Scientist: The target is an ArsR family transcriptional regulator from Streptomyces: MAKLRERKNYRRAVLRSLYGAVEHNRTEVSGTALRSELGLPDEDLSAACVYLADEGLISVEWTSHRTPAAVSLTHEGIRLMEEQEEREDRATADRARPND

The starting antibody Fv, numbered sequentially along each chain, is: VH: EVQLVESGGGLVKPGGSLRLSCAASGFSLTAVYTHWVRQTPEKRLEWVATISAAIGKTYFPDSVKGRFTISRDNAKNSLYLQMNSLRAEDTAVYYCARNSLTLSPGLYPILGVWGQGTTVTVSS VL: DIVMTQTPLSLSVTPGQPASISCKSSQRIVDDDGFTQLNWYLQKPGQSPQLLIYYASNRVSGVPDRFSGSGSGTDFTLKISRVEAEDVGVYYCMQGDFFPLTFGGGTKVEIK

Modelled complex:
Amino acid sequence: MAKLRERKNYRRAVLRSLYGAVEHNRTEVSGTALRSELGLPDEDLSAACVYLADEGLISVEWTSHRTPAAVSLTHEGIRLMEEQEEREDRATADRARPND
Amino acid sequence: EVQLVESGGGLVKPGGSLRLSCAASGFSLTAVYTHWVRQTPEKRLEWVATISAAIGKTYFPDSVKGRFTISRDNAKNSLYLQMNSLRAEDTAVYYCARNSLTLSPGLYPILGVWGQGTTVTVSS
Amino acid sequence: DIVMTQTPLSLSVTPGQPASISCKSSQRIVDDDGFTQLNWYLQKPGQSPQLLIYYASNRVSGVPDRFSGSGSGTDFTLKISRVEAEDVGVYYCMQGDFFPLTFGGGTKVEIK
Repeated sequence: MAKLRERKNYRRAVLRSLYGAVEHNRTEVSGTALRSELGLPDEDLSAACVYLADEGLISVEWTSHRTPAAVSLTHEGIRLMEEQEEREDRATADRARPND
Repeated sequence: EVQLVESGGGLVKPGGSLRLSCAASGFSLTAVYTHWVRQTPEKRLEWVATISAAIGKTYFPDSVKGRFTISRDNAKNSLYLQMNSLRAEDTAVYYCARNSLTLSPGLYPILGVWGQGTTVTVSS
Repeated sequence: DIVMTQTPLSLSVTPGQPASISCKSSQRIVDDDGFTQLNWYLQKPGQSPQLLIYYASNRVSGVPDRFSGSGSGTDFTLKISRVEAEDVGVYYCMQGDFFPLTFGGGTKVEIK
């Protein structure tokens, strides 16, 4: 299992993949597509999805092997991502200023 | 499979314009920061543009600011670099690149995926 | 702008021998979380750059353990404990903490 910093990054990567899909009018991403995009071991991907589902940020359909079959953002997940994008954009703009 | 493929390079005279394209597959351009990086004939790497994830805010170094614009077409999942008022020093191989989603899902650039590059030559 | 200075400009190495590449930044590089956005890339002949090391010392999955990165603040080093033929190419450091993003000038590694 990955370390704490890595686990946080994996959760964020899942959310970003799903949020990007919403822009392409896809409300759901298959587990196969998610695995291919992220390149994570199944254990790490499943753990990230369990965490996010417990937080109410994603909805997951599971395989019989406890891996994600299909994943989508909940309304709360979408709202969270909108807020995070705005914060990150401001942080990036601030870093671009001279004499930090 | 995650992939970036550049196109649109060519020979152009000083003062001219050129538009580069980068087709993305295996991921959504709105999920991650993406960038243009160029490699000069002297083999130096120079960052030339960044576009943020979903919001699409753009950033440039002073050397190209006002002459280059970066944009994307989300429906085609394609990234573009419009280059105007080209100069000889803009001669380079232009790469599109994106952040590694699992190593840097945020704003810090860890350039985990690169295209093959497209060559731009600015010469009389 | 943060200037990244790499030395040496080139190395000619007998197979199996070590190589060491220095990268020095003109300013301290560290993000708000205390991590150094110092990355190393390898460009093999005829290829695009590929990421080897992130956060100064972390190997990307699949990168052989003969590659090691170290350093903090302004002084960074990439070492190859035993150079192999597939390690030939140009190595670049890059800082990602501040815009403009800046690369080192590159170090060409060759087999002699």

Colleague: All the structures and binding outcomes here are computed predictions, not measurements.

Scientist: The first trial is H:L103Y, in the heavy chain's CDR-H3 loop. The leucine's backbone hydrogen-bonds to target N9. What does tyrosine do?

Colleague: Predicted affinity decreases sharply, and the variant has no reliable placement on the target. The larger ring may not fit with the backbone held near N9. The start remains the working design.

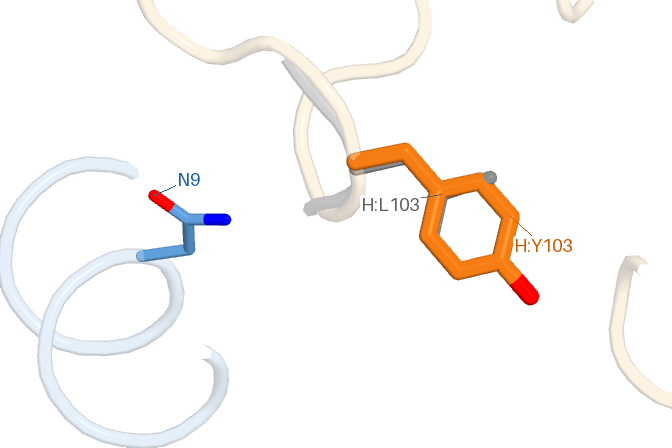
H:L103Y beside target N9, with the old side chain gray, the new one orange and target residues blue. The close-ups each come from a single predicted structure, whose polar contacts are dashed; the text goes by what most predictions agree on, which may be fewer bonds.

Scientist: In the same loop, H:G106 only grazes target R12, R16 and E88. What about H:G106Y?

Colleague: It is predicted to bind far more weakly, with no dependable pose. Glycine probably supplies clearance or a backbone bend that tyrosine cannot.

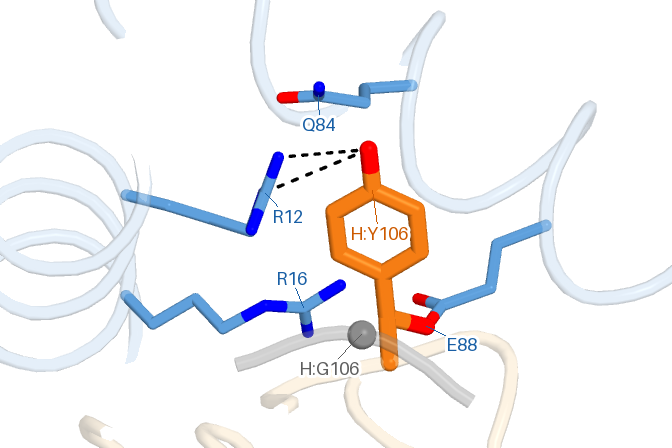
H:G106Y among target R12, R16, Q84 and E88.

Scientist: H:L101E changes a CDR-H3 leucine lying against target A13, R16, E37 and L38. How does it fare?

Colleague: Predicted affinity decreases steeply, and the new contacts are uncertain. Despite the nearby arginine, burying a negative charge beside E37 and two nonpolar residues is probably costly.

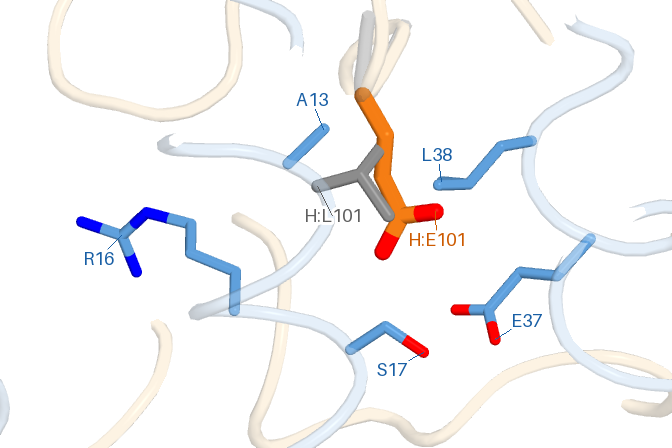
H:L101E, laid onto the earlier design's pose, with target A13, R16, S17, E37 and L38.

Scientist: In the light chain's CDR-L1, L:F35 rests against target R5. What happens with L:F35W?

Colleague: Predicted affinity is about the same. Tryptophan also rests on R5, so its larger ring seems to add little. The phenylalanine stays.

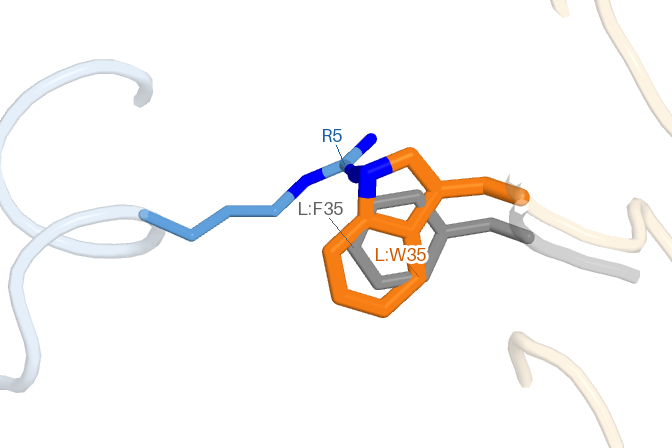
L:F35W beside target R5.

Scientist: Back in CDR-H3, H:P105 touches target N9 and R12, and its backbone hydrogen-bonds to R16. And H:P105Y?

Colleague: That variant is predicted to bind much more weakly. Its placement is unresolved, but a compact, rigid proline may fit against this helix where tyrosine cannot.

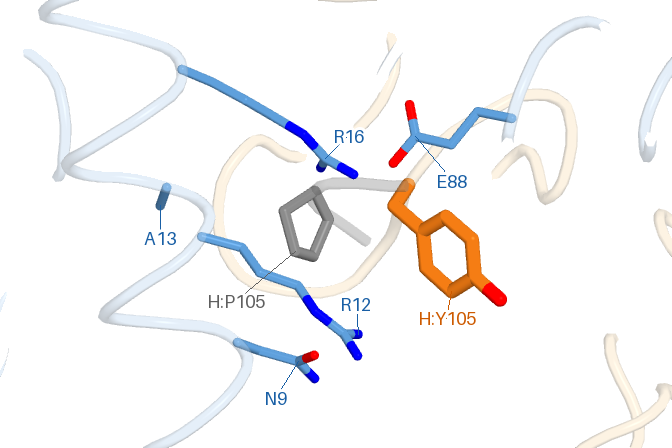
H:P105Y with target N9, R12, A13, R16 and E88.

Scientist: H:S28Y is in CDR-H1, where serine touches target G20 and hydrogen-bonds to H24. What follows?

Colleague: Predicted affinity increases greatly, and this becomes the working design. Tyrosine covers target G20, A21, H24 and R26, while H:T30 and H:N77 gain hydrogen bonds to H24. Since G20 has no side chain, it probably leaves room for a ring to lie against the helix.

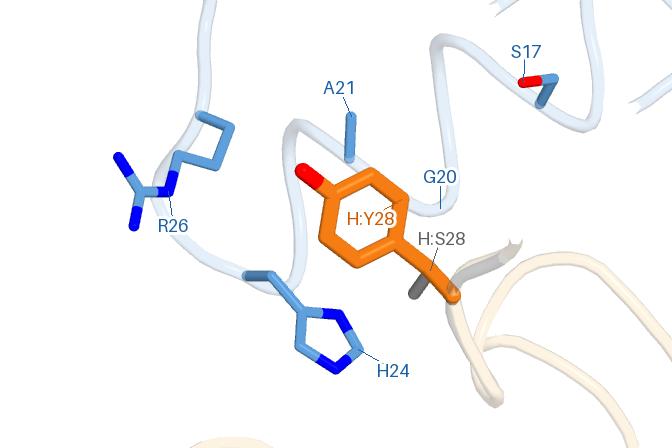
H:S28Y with target S17, G20, A21, H24 and R26.

Scientist: The next trial pairs H:A53S in CDR-H2 with H:T102V in CDR-H3. The alanine scarcely reaches target E85, and the threonine nestles against Y10, L38 and L40.

Colleague: Predicted affinity hardly moves, and neither mutation is kept. Serine hydrogen-bonds to E85, perhaps only repaying the cost of displacing water. Valine, shaped like threonine, keeps the same neighbors.

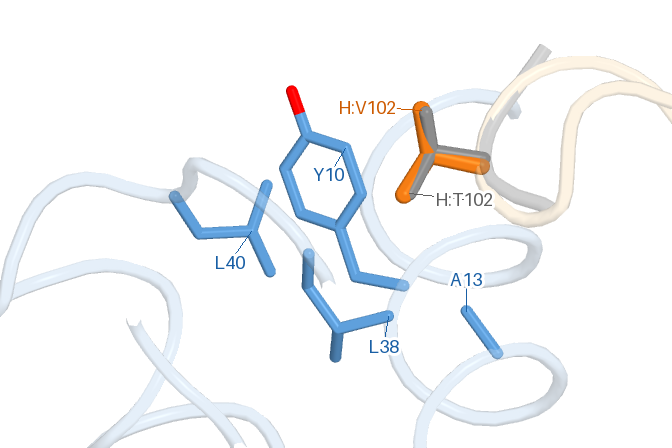
H:T102V with target Y10, A13, L38 and L40.

Scientist: What about H:Y28V, replacing the ring over target G20, A21, H24 and R26?

Colleague: It is predicted to bind more weakly. Valine reaches only G20 and H24, and among other shifts, H:N77 loses its hydrogen bond to H24. A small hydrophobic group apparently covers too little of this patch.

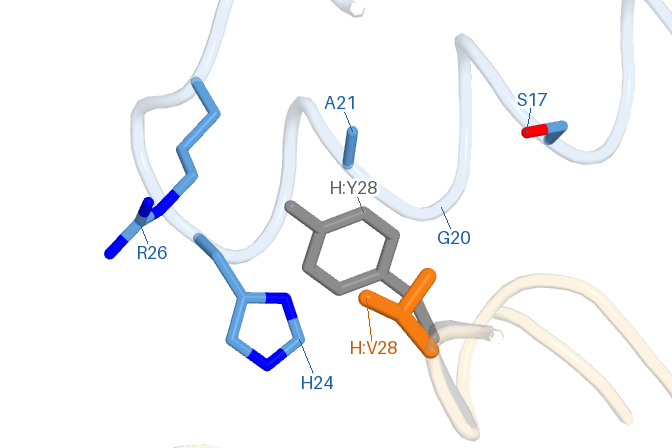
H:Y28V with target S17, G20, A21, H24 and R26.

Scientist: In CDR-H2, H:I55 lies against target E85, E86 and D89. How does H:I55K do?

Colleague: There is no real change in predicted affinity, so it is not adopted. Lysine forms a salt bridge with E86 but gives up isoleucine's packing, and H:Y28 loses contact with target R26. The gain and losses may cancel.

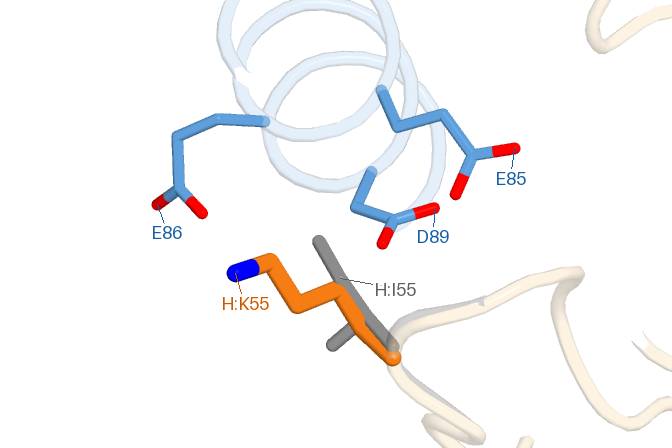
H:I55K near target E85, E86 and D89.

Scientist: Now H:T30F comes with H:P105D. The CDR-H1 threonine touches target E23 and H24, hydrogen-bonding to H24 and the G20 backbone. The proline meets N9, R12 and R16.

Colleague: Predicted affinity decreases. Phenylalanine contacts target Y19 and E23 without those hydrogen bonds, while aspartate keeps R12 and the backbone bond to R16 but loses N9. Either mutation could be responsible.

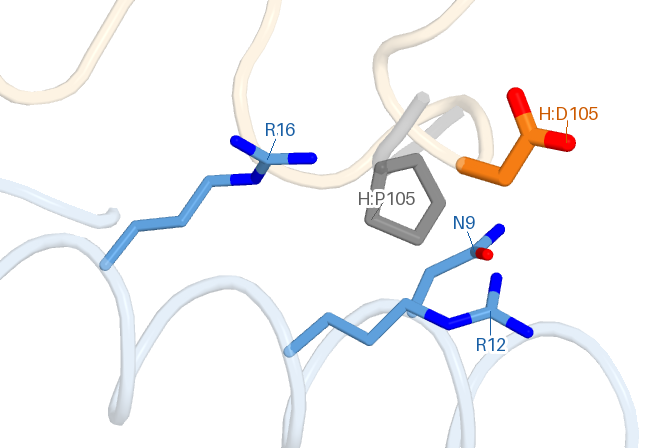
H:P105D with target N9, R12 and R16.

Scientist: And H:S52I with H:L107K? The CDR-H2 serine hydrogen-bonds to target D89, and the CDR-H3 leucine leans on E88.

Colleague: This variant is predicted to bind more weakly. Isoleucine touches D89 without a hydrogen bond, lysine lies along target E88 and A91, and H:N77 loses its bond to H24. Depriving D89 of a polar partner may hurt, but the two mutations' effects cannot be separated.

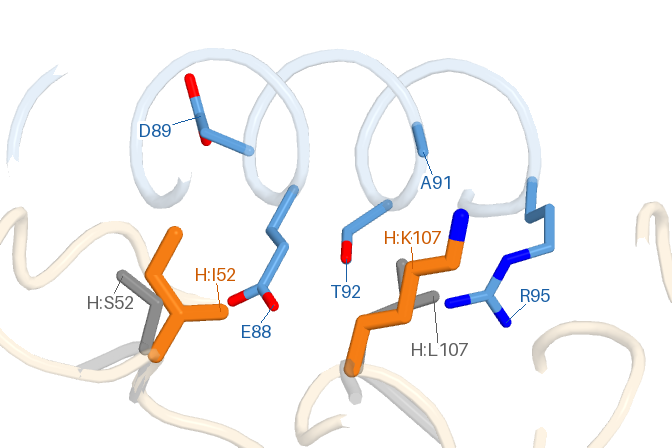
H:L107K and H:S52I with target E88, D89, A91, T92 and R95.

Scientist: H:T102Y changes the threonine beside target Y10, L38 and L40. What is the result?

Colleague: A large decrease in predicted affinity. Tyrosine meets target N9 and A13 instead, and both H:L103 and H:P105 lose contact with N9. The ring seems too big for the threonine's niche and probably displaces the loop.

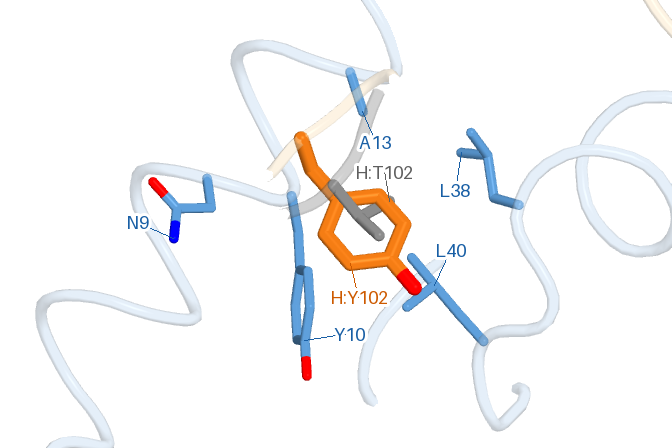
H:T102Y with target N9, Y10, A13, L38 and L40.

Scientist: What of H:T30G, at the threonine contacting target G20, E23 and H24?

Colleague: It is predicted to bind about as tightly, and threonine stays. Glycine's backbone hydrogen-bonds to H24, and framework H:N74 gains a bond to that histidine as H:N77 loses one. This rearrangement may compensate for the missing side chain.

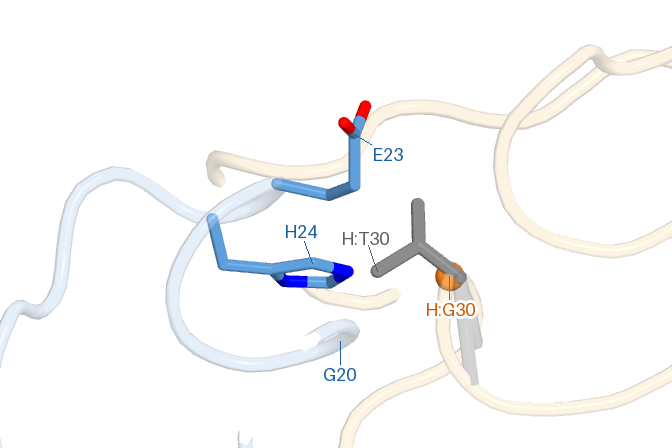
H:T30G with target G20, E23 and H24.

Scientist: H:I55S returns to the isoleucine against target E85, E86 and D89. How does serine compare?

Colleague: Predicted affinity increases, and the mutation joins the working design. Serine hydrogen-bonds to E85 and D89, and its backbone also bonds to E85. A small hydroxyl group probably suits these carboxylates better than a greasy isoleucine or a long, flexible lysine.

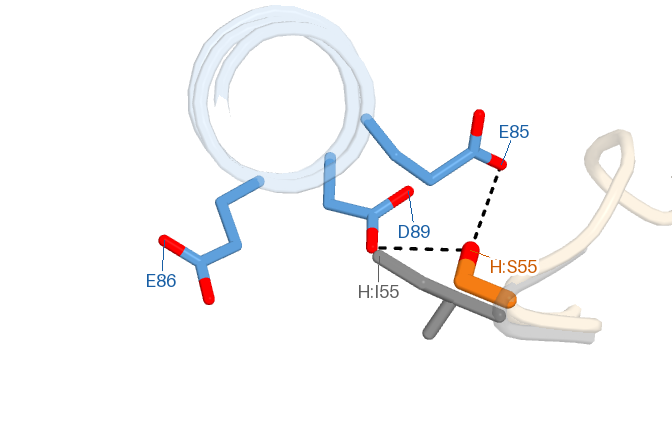
H:I55S with target E85, E86 and D89.

Scientist: What does H:T102V do alone, where threonine meets target Y10, L38 and L40?

Colleague: Predicted affinity is essentially unchanged, so threonine remains. Valine holds the same contacts, suggesting that size and shape matter more here than the hydroxyl.

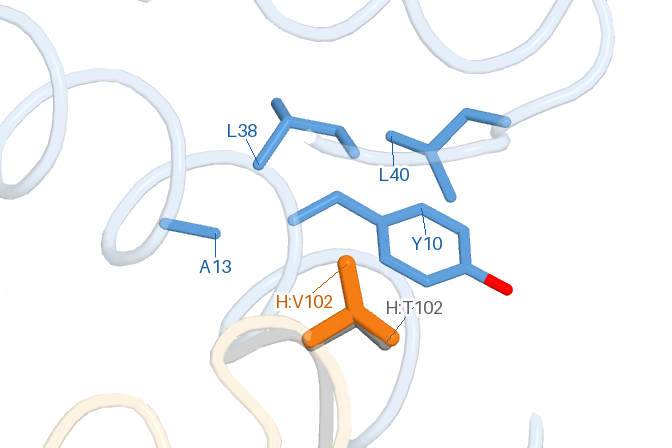
H:T102V beside target Y10, A13, L38 and L40.

Scientist: In the working design, H:Y28 covers target G20, A21 and H24 and hydrogen-bonds to R26. What about H:Y28R?

Colleague: With arginine, the antibody is predicted to bind more weakly. The side chain touches G20 and hydrogen-bonds to H24, but loses A21 and R26. It probably covers the helix less well than a ring, and its charge may be unwelcome near R26.

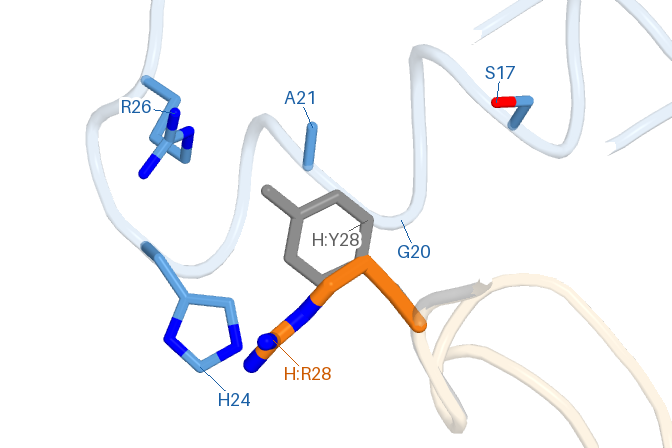
H:Y28R with target S17, G20, A21, H24 and R26.

Scientist: Another trial combines H:L107G with L:D97L. The leucine touches target E88 and R95, and the CDR-L3 aspartate's backbone hydrogen-bonds to R95.

Colleague: The variant is predicted to bind more tightly, and both mutations enter the working design. Glycine's backbone hydrogen-bonds to E88 and R95, while L:L97 keeps the backbone bond to R95. Glycine may let the loop approach more closely, though the light-chain mutation could also contribute.

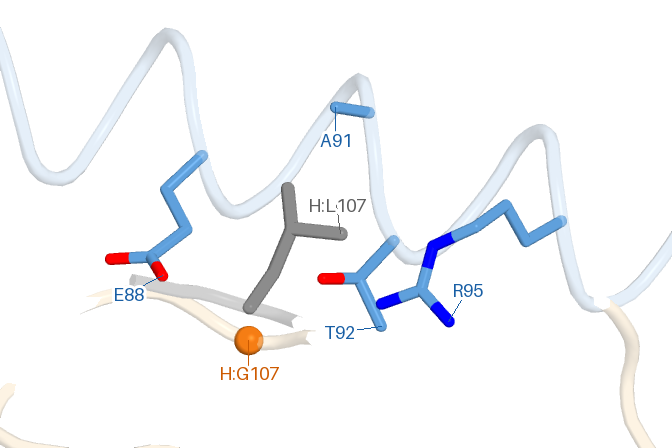
H:L107G with target E88, A91, T92 and R95.

Scientist: And H:G107D, replacing that glycine bonded to target E88 and R95?

Colleague: Predicted affinity decreases, so glycine stays. Aspartate makes a salt bridge with R95, but the backbone bonds disappear. The ion pair apparently fails to repay that loss, and nearby E88 may repel the new charge.

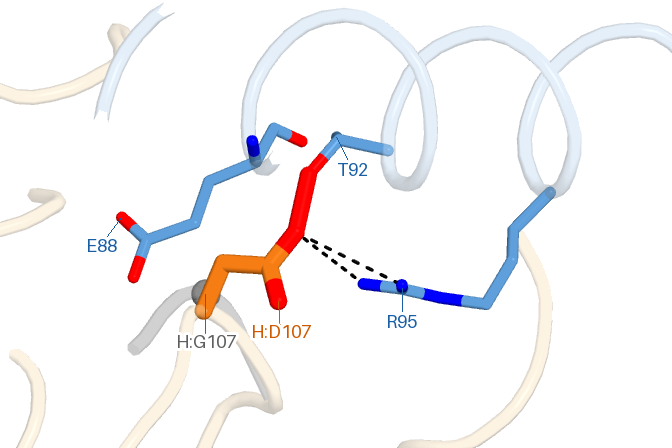
H:G107D with target E88, T92 and R95.

Scientist: Which design ranks highest overall?

Colleague: The one carrying H:S28Y, H:I55S, H:L107G and L:D97L, which is predicted to bind far more tightly than the start, with a confidently modelled interface: VH: EVQLVESGGGLVKPGGSLRLSCAASGFYLTAVYTHWVRQTPEKRLEWVATISAASGKTYFPDSVKGRFTISRDNAKNSLYLQMNSLRAEDTAVYYCARNSLTLSPGGYPILGVWGQGTTVTVSS VL: DIVMTQTPLSLSVTPGQPASISCKSSQRIVDDDGFTQLNWYLQKPGQSPQLLIYYASNRVSGVPDRFSGSGSGTDFTLKISRVEAEDVGVYYCMQGLFFPLTFGGGTKVEIK

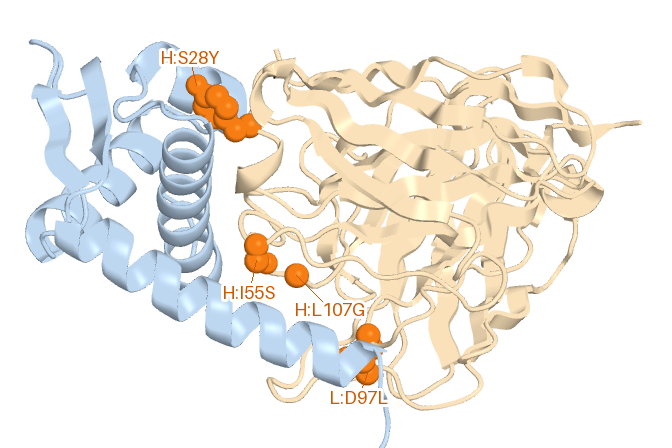
The final complex, with the target pale blue, the binder pale orange and side chains that differ from the start as orange spheres.

Scientist: So what does this target want from a binder?

Colleague: The predictions favor a broad aromatic ring at H:28, over target G20, A21 and H24, and a small hydrogen-bond donor at H:55, beside E85 and D89. In CDR-H3, they favor hydrophobic leucine at H:101, compact threonine or valine at H:102, and keeping H:L103, H:P105 and H:G106. Glycine at H:107, paired with leucine at L:97, suits the area around target E88 and R95, where backbone hydrogen bonds are flanked by the rings of H:Y108, L:F98 and L:F99.

They disfavor tyrosine at H:102, H:103, H:105 and H:106, acidic side chains at H:101 and H:107, and valine or arginine at H:28. A new salt bridge is not enough on its own, since neither the one at H:55 nor the one at H:107 increases predicted affinity.